User: What surface does the binder cover on this target, a DUF1365 domain-containing protein from Alphaproteobacteria?

Target: MRDVNLTPAVIEGDAAALYVGEIMHARLKPVGHRFSYRVMSLLIDLDRLEVADRQSRLFGVNRAALYSFHEADHGDRDGSSLRLYAQRKAGEHGIDLTGGRVLMLCYPRLLGYAFNPLSVYFCYRANGEPALLIYEVRNTFGGLHAYVLPVKRGEISPAGIRQIQDKRFYVSPFIEMAMRYHFRVMPPKDCVKLRILATDSEGPLLSAAFMGYRRLLTSKELLRSFFSLPLVTLKVIAAIHWEALRLCLKGVRLAPKPDKTADGSLASGQRSDYTSNMMSAHRRR

Starting binder: MSEERRELYYEMIYDNIEVVFEFMGLEEEAEAFLKGLEAAADSEEGSREFYEFLKHFLLREGKLSGMEEEAERYVESLEFLFQDMIATFRQ

Predicted starting complex, target first:
Amino acid sequence: MRDVNLTPAVIEGDAAALYVGEIMHARLKPVGHRFSYRVMSLLIDLDRLEVADRQSRLFGVNRAALYSFHEADHGDRDGSSLRLYAQRKAGEHGIDLTGGRVLMLCYPRLLGYAFNPLSVYFCYRANGEPALLIYEVRNTFGGLHAYVLPVKRGEISPAGIRQIQDKRFYVSPFIEMAMRYHFRVMPPKDCVKLRILATDSEGPLLSAAFMGYRRLLTSKELLRSFFSLPLVTLKVIAAIHWEALRLCLKGVRLAPKPDKTADGSLASGQRSDYTSNMMSAHRRR
Amino acid sequence: MSEERRELYYEMIYDNIEVVFEFMGLEEEAEAFLKGLEAAADSEEGSREFYEFLKHFLLREGKLSGMEEEAERYVESLEFLFQDMIATFRQ
Repeated sequence: MRDVNLTPAVIEGDAAALYVGEIMHARLKPVGHRFSYRVMSLLIDLDRLEVADRQSRLFGVNRAALYSFHEADHGDRDGSSLRLYAQRKAGEHGIDLTGGRVLMLCYPRLLGYAFNPLSVYFCYRANGEPALLIYEVRNTFGGLHAYVLPVKRGEISPAGIRQIQDKRFYVSPFIEMAMRYHFRVMPPKDCVKLRILATDSEGPLLSAAFMGYRRLLTSKELLRSFFSLPLVTLKVIAAIHWEALRLCLKGVRLAPKPDKTADGSLASGQRSDYTSNMMSAHRRR
Repeated sequence: MSEERRELYYEMIYDNIEVVFEFMGLEEEAEAFLKGLEAAADSEEGSREFYEFLKHFLLREGKLSGMEEEAERYVESLEFLFQDMIATFRQ
């Protein structure tokens, strides 16, 4: 019998796993704009990064690869240990994660480019109980903001973990709102579900959902996912590379500095559904 | 995958119902409606019937509580999501 009933199955096996599925976004006020696409997320055990780094030649931790995970993309953005970052954030709330596991759900870098509007840390106590969730949100200027939410007993149900966060923030360059985020999270097992419903004082504004099914992190699965990317996603990545090249060529002739981000937009410019990382003061653009 | 997309819409509808009932002061009724959604969402006809029942209920409660404009807005949002979920049954 298992020693930890609440530990996701991936912890007992590989140090990292893929969750392949679909993300859906819908604007609810006014109703109208909706989109969906297939995605591949990474769940990685921050206590076993060295093991994760060896699971496939196409995957790297803190190094270049077709798909890669970089601690520098998260937390304090300085490459320091995310395990220690989570430990510190938990300690600020009186929670000790010693002996517990910290798993992170995020998009890996693809071809060196990061697009991570939301990443989630699943932090467990030594006894396997959920201790806190950290919702790492990238804003429109490229900065990261972390919502550190201890898990309370009343927030756990068969439908998952339900948490509420009130905030004023920019969802895009055009939206500054006093909003309530309703997080609904099924921790990762064979499936992971992450749902966000944003409301204001008048009701629902937008709804987003991700559901992914666990796959082994192998070179075969990484290639399958790479060649299954929607053409729109590939066009966005290609356009970002092309724009960067154009600015670089202008820079050589005119010495300009590009200020553009690869991270901040859909190919269509739709941004109502993401915490955008379009532009950042910390980016070289 | 139509089944994966249907599950996504189901989860979005679930969360929206829960919040809409909270805004309208109907927390006590929410559990029954969410169980009803779970039971109905396995079929196109069940989903349509449940939505029509939900719509009628919310509009009526809106009139009784002085929230008619809000209820109409909430029903519009839910209709938007339900139509998408129902469409997934057509494969």

Model: It covers a face of beta strands and nearby loops. Helix 1 of this 91-residue minibinder crosses the target's hydrophobic Met24, Leu197, Ala209 and Met211, bordered by basic side chains, while helix 4 lies by the target's Leu28 and Arg34. All structures and binding effects here are computed, not measured.

User: The first round mutates the binder with Asn16Gln+Phe80Tyr. Asn16 touches the target's Leu197, and Phe80 its Val31, Gly32 and Arg34. What happens?

Model: Predicted affinity decreases. Gln16 keeps its partner, but Tyr80 trades the target's Val31 and Gly32 for Leu28. Helix 4 loses other contacts too, so it may sit less well.

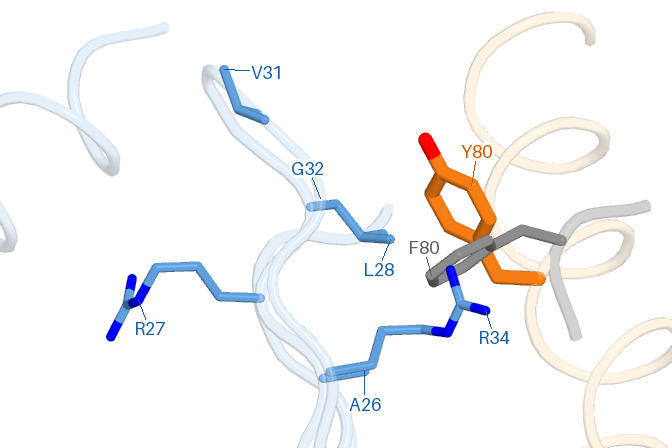
Phe80Tyr near the target's Leu28, Val31 and Arg34, with old side chains gray, new ones orange and target residues blue. These views use one predicted model apiece and draw its polar contacts as dashes; the description keeps to bonds found in a majority of the models.

User: What about Tyr9Leu, where the helix 1 tyrosine rests on the target's Met24?

Model: The modelled interaction gets weaker. Leucine still reaches that methionine, so the contacts leave the drop unexplained; a broad aromatic ring may cover it better.

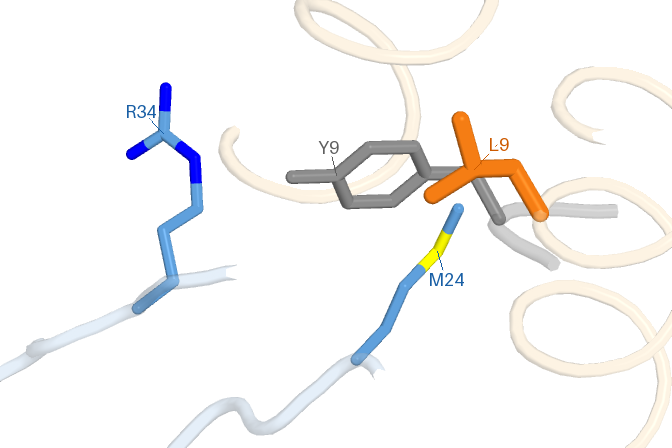
Tyr9Leu beside the target's Met24 and Arg34.

User: Next is Glu7Tyr+Glu76Asp. Glu7 pairs with the target's Lys193 and touches Met211; Glu76 touches its Val31.

Model: This comes out behind in the prediction. Tyr7 only leans on the lysine, and the shorter Asp76 has no steady partner. Losing the salt bridge is a plausible cost.

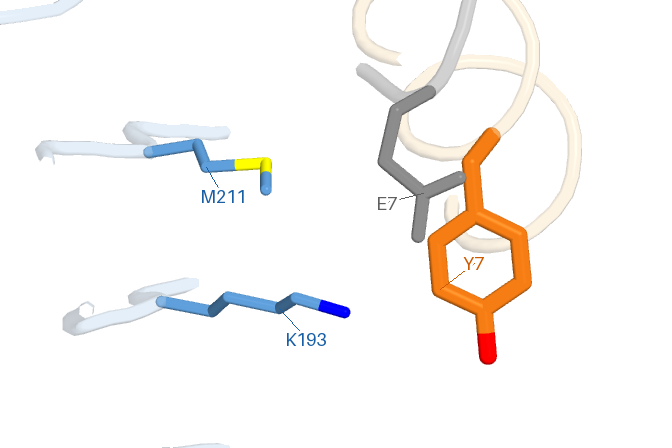
Glu7Tyr with the target's Lys193 and Met211.

User: And Glu18Gln+Arg73His? Glu18 forms salt bridges with the target's Arg162 and Arg184, while Arg73 grazes its Glu202.

Model: The predicted effect is strongly negative, and the binder cannot be placed reliably. Neutralizing an acid between two arginines could be responsible, though neither mutation is isolated.

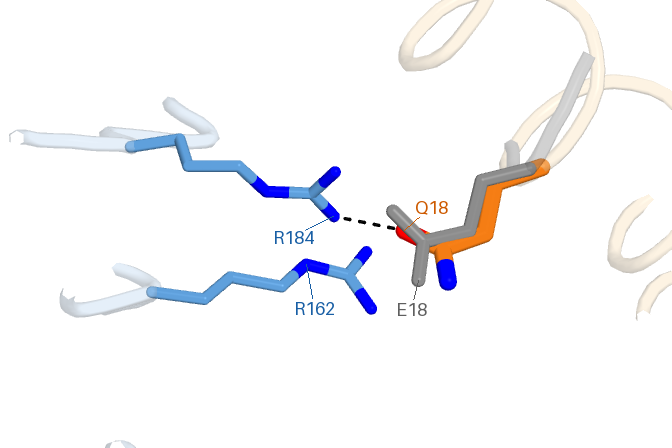
Glu18Gln with the target's Arg162 and Arg184.

User: Val19 sits against the target's His182 and Leu197. How does Val19Ile fare?

Model: Predicted affinity falls. Isoleucine keeps both partners, so the reason is unclear; perhaps there is little room for another carbon.

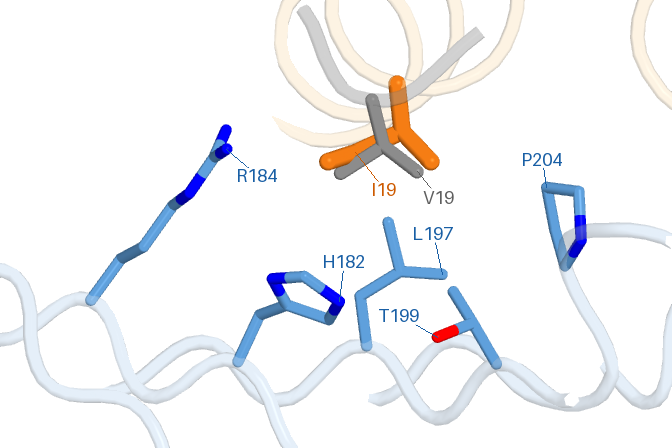
Val19Ile near the target's His182 and Leu197.

User: Consider Arg5His+Glu7Tyr. Arg5 pairs with the target's Glu22, and Glu7 with its Lys193.

Model: The pair comes out behind in the prediction. His5 and Tyr7 hydrogen-bond to those same partners, probably a poor substitute for two salt bridges.

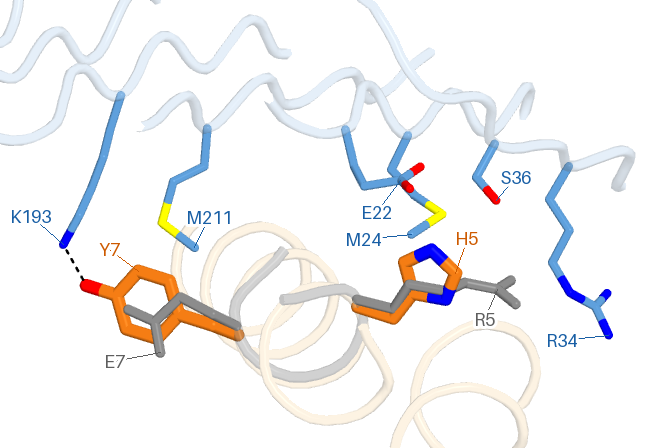
Arg5His+Glu7Tyr by the target's Glu22, Met24, Lys193 and Met211.

User: What of Met1Phe+Asp84Asn? The terminal Met1 brushes the target's Glu22 and Arg38, and Asp84 forms a salt bridge with its Arg34.

Model: The modelled interaction gets much weaker, with no dependable placement of the binder. An exposed aromatic ring or the lost charge might matter, but this round cannot separate them.

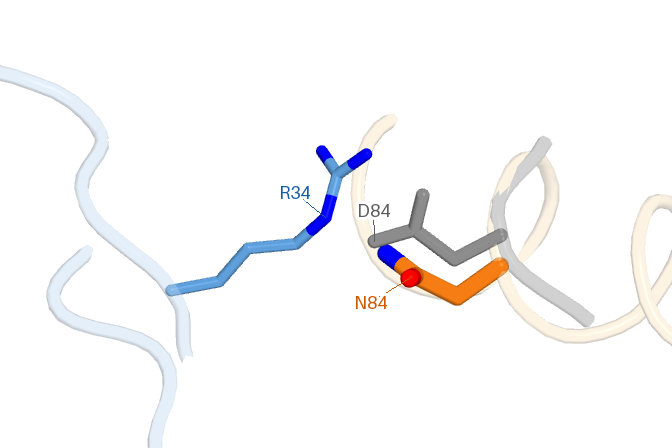
Asp84Asn beside the target's Arg34.

User: Glu70, on helix 4, has no steady partner. What does Glu70Lys do?

Model: Predicted affinity increases, and this becomes the parent sequence. Lys70 only skims the target's Glu202, so the benefit may come from replacing repulsion with loose attraction.

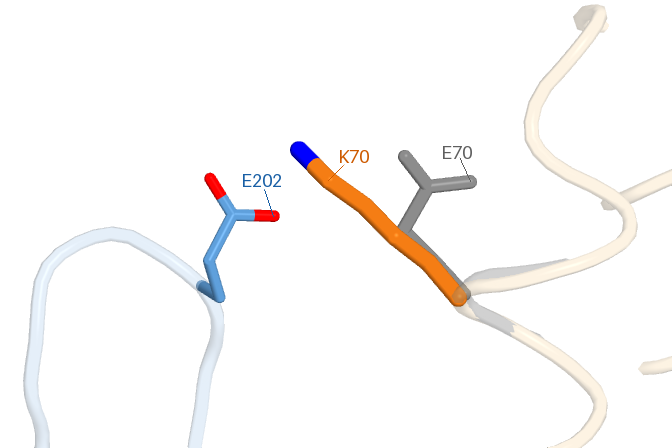
Glu70Lys near the target's Glu202.

User: And Glu76Arg, where the glutamate touches the target's Val31?

Model: The prediction is essentially unchanged, so the parent sequence stays. Arg76 hardly reaches the valine, suggesting that charge matters little here.

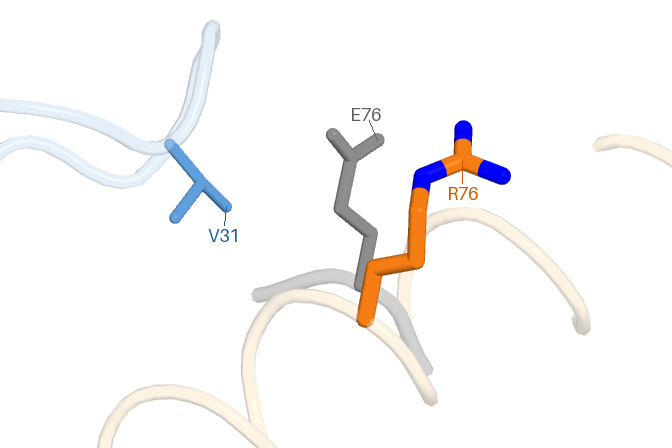
Glu76Arg beside the target's Val31.

User: Now Glu4Ile+Leu8Phe. Glu4 pairs with the target's Arg38 and touches Tyr213. Leu8 nestles among its residues 22 to 24 and 209 to 211.

Model: Predicted affinity decreases sharply. Ile4 gives up the salt bridge, and helix 4 loses contacts. Phe8 keeps most partners, but its bulk may shift the binder.

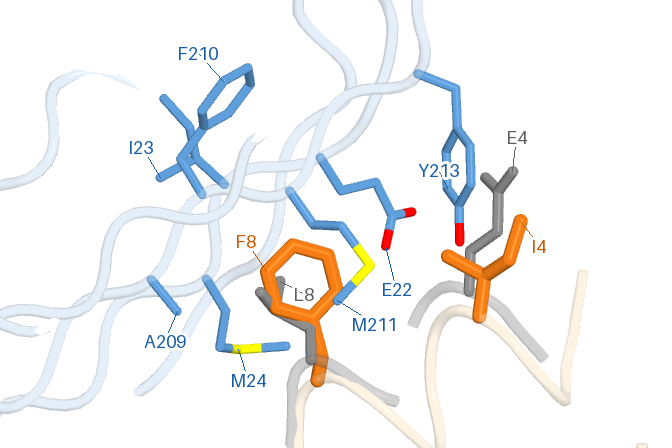
Glu4Ile+Leu8Phe against the target's Met24, Ala209, Met211 and Tyr213.

User: How about Leu8Asn+Asn16Leu? Leu8 fills that same patch, and Asn16 touches the target's Leu197 and hydrogen-bonds to its Ser207.

Model: The predicted effect is negative. Asn8 bonds to the backbone of the target's Glu22 and touches Met24, but abandons residues 209 to 211. Leu16 moves to the target's Leu28 and Pro204. Lost hydrophobic packing seems a likely cause.

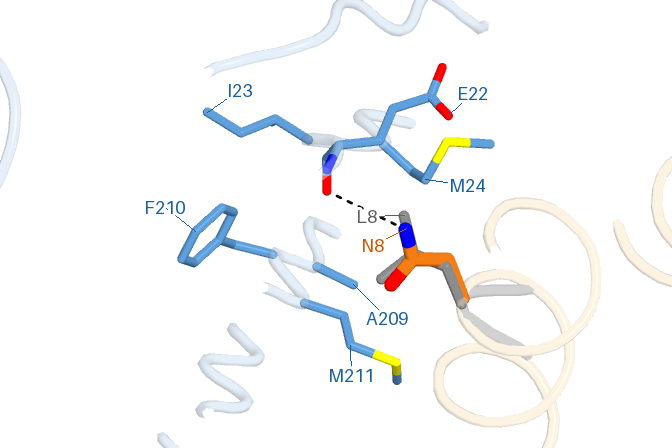
Leu8Asn by the target's Glu22, Met24 and Met211.

User: Then Leu8Val+Glu76Ile, changing that leucine and the glutamate on the target's Val31?

Model: It comes out far behind in the prediction. Val8 touches the target's Met24, Lys193 and Met211 but misses Ala209 and Phe210, and Ile76 finds no steady partner. Valine may be too short to fill the patch.

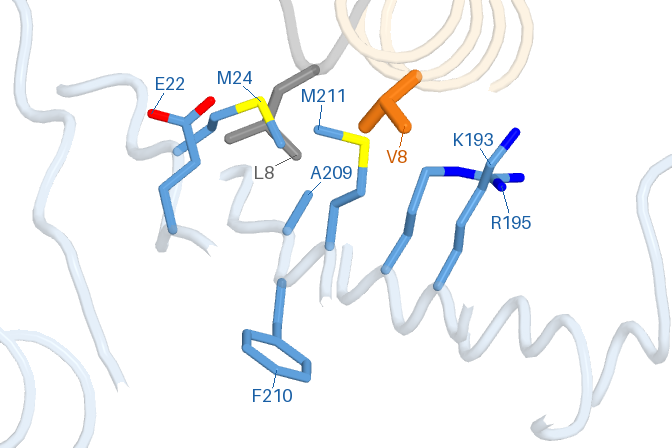
Leu8Val near the target's Met24, Lys193 and Met211.

User: What about Phe23Met+Asp84Asn? Phe23 lies on the target's Thr199 and loop residues 201 to 203; Asp84 pairs with its Arg34.

Model: The modelled interaction gets stronger, and both mutations enter the parent sequence. Met23 touches only the target's Gly203, Asn84 hydrogen-bonds to its Arg34, and the binder's Met12 gains the target's Ala26 and Ala208. Flexible methionine may let helix 1 settle. Asn84 is tolerated here, which casts suspicion on Met1Phe in the earlier pairing.

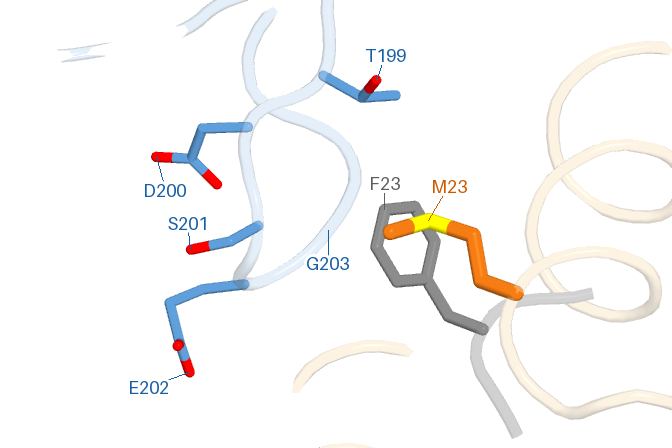
Phe23Met beside the target's Thr199, Ser201, Glu202 and Gly203.

User: Next, Leu8Asn+Glu18Arg. Leu8 occupies its hydrophobic patch, and Glu18 bridges the target's Arg162 and Arg184.

Model: Predicted affinity goes down. Asn8 retains only the target's Met24 and Ala209, while Arg18 brings positive charge close to its Arg162. Poorer packing and repulsion probably both contribute.

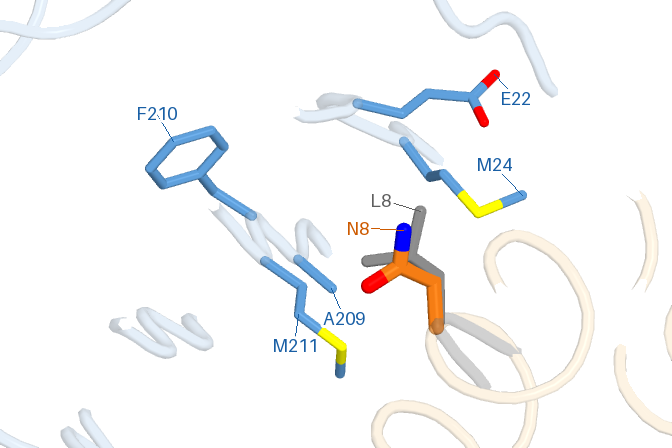
Leu8Asn with the target's Met24, Ala209 and Met211.

User: And Leu8Ile+Arg73Tyr? Leu8 is in the same patch; Arg73 now pairs with the target's Glu202, close to its similarly charged Lys29.

Model: The prediction comes out about level, and the parent sequence stands. Ile8 loses the target's Ala209 and Phe210, while Tyr73 spreads over its Lys29 and residues 202 to 204. A loss and a gain may cancel.

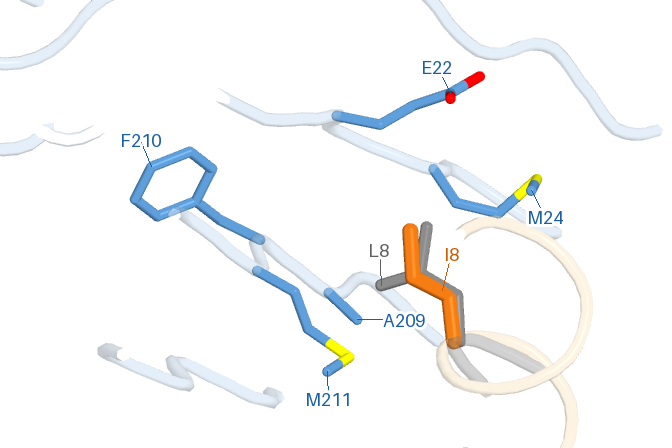
Leu8Ile against the target's Met24, Ala209 and Met211.

User: What does Arg5Lys+Asn16Val do? Arg5 pairs with the target's Glu22 and touches Met24; Asn16 touches its Leu197.

Model: The predicted effect is positive, and both are kept. Lys5 touches the same residues without the salt bridge, and Val16 stays on the target's Leu197. A compact nonpolar side chain may suit that leucine, though neither mutation earns the credit alone.

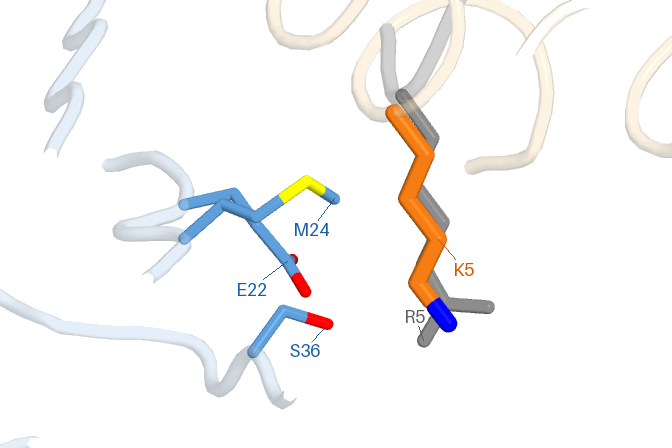
Arg5Lys by the target's Glu22, Met24 and Ser36.

User: Which design is best overall?

Model: That last one, carrying Arg5Lys+Asn16Val+Phe23Met+Glu70Lys+Asp84Asn. It comes out far ahead of the start in the prediction, with a confidently modelled interface.

Final binder: MSEEKRELYYEMIYDVIEVVFEMMGLEEEAEAFLKGLEAAADSEEGSREFYEFLKHFLLREGKLSGMEEKAERYVESLEFLFQNMIATFRQ

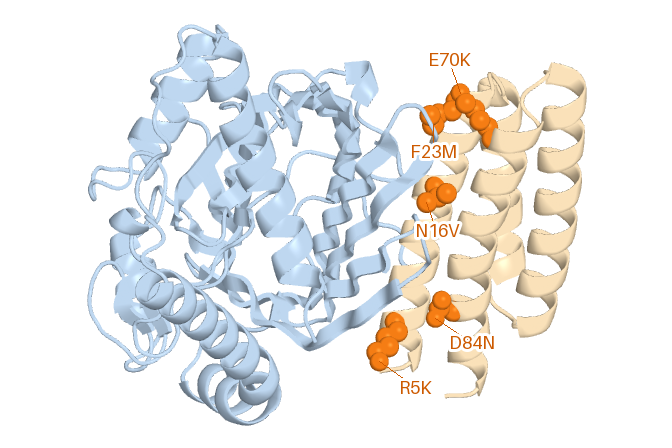
The final complex, with the target pale blue, the binder pale orange and the changed side chains as orange spheres.

User: So what does this target want from a binder?

Model: The predictions favor a closely fitted hydrophobic stripe on helix 1: Leu8, Tyr9 and Met12 around the target's Met24, and the small Val16 and Val19 on its Leu197. Flanking acids suit the target's basic border, with binder Glu4 facing Arg38, Glu11 and Asp15 facing Arg195, and Glu18 facing Arg162 and Arg184.

On helix 4, they favor lysine over glutamate at position 70, and retain Phe80 and Leu81 on the target's Leu28. Binder Lys5, Val16, Met23 and Asn84 have support only as members of pairs.

They disfavor leucine at binder position 9 and isoleucine at 19. With less certainty, since these mutations come paired, they warn against removing the acids at positions 4, 7 and 18, or making position 8 polar, shorter or aromatic.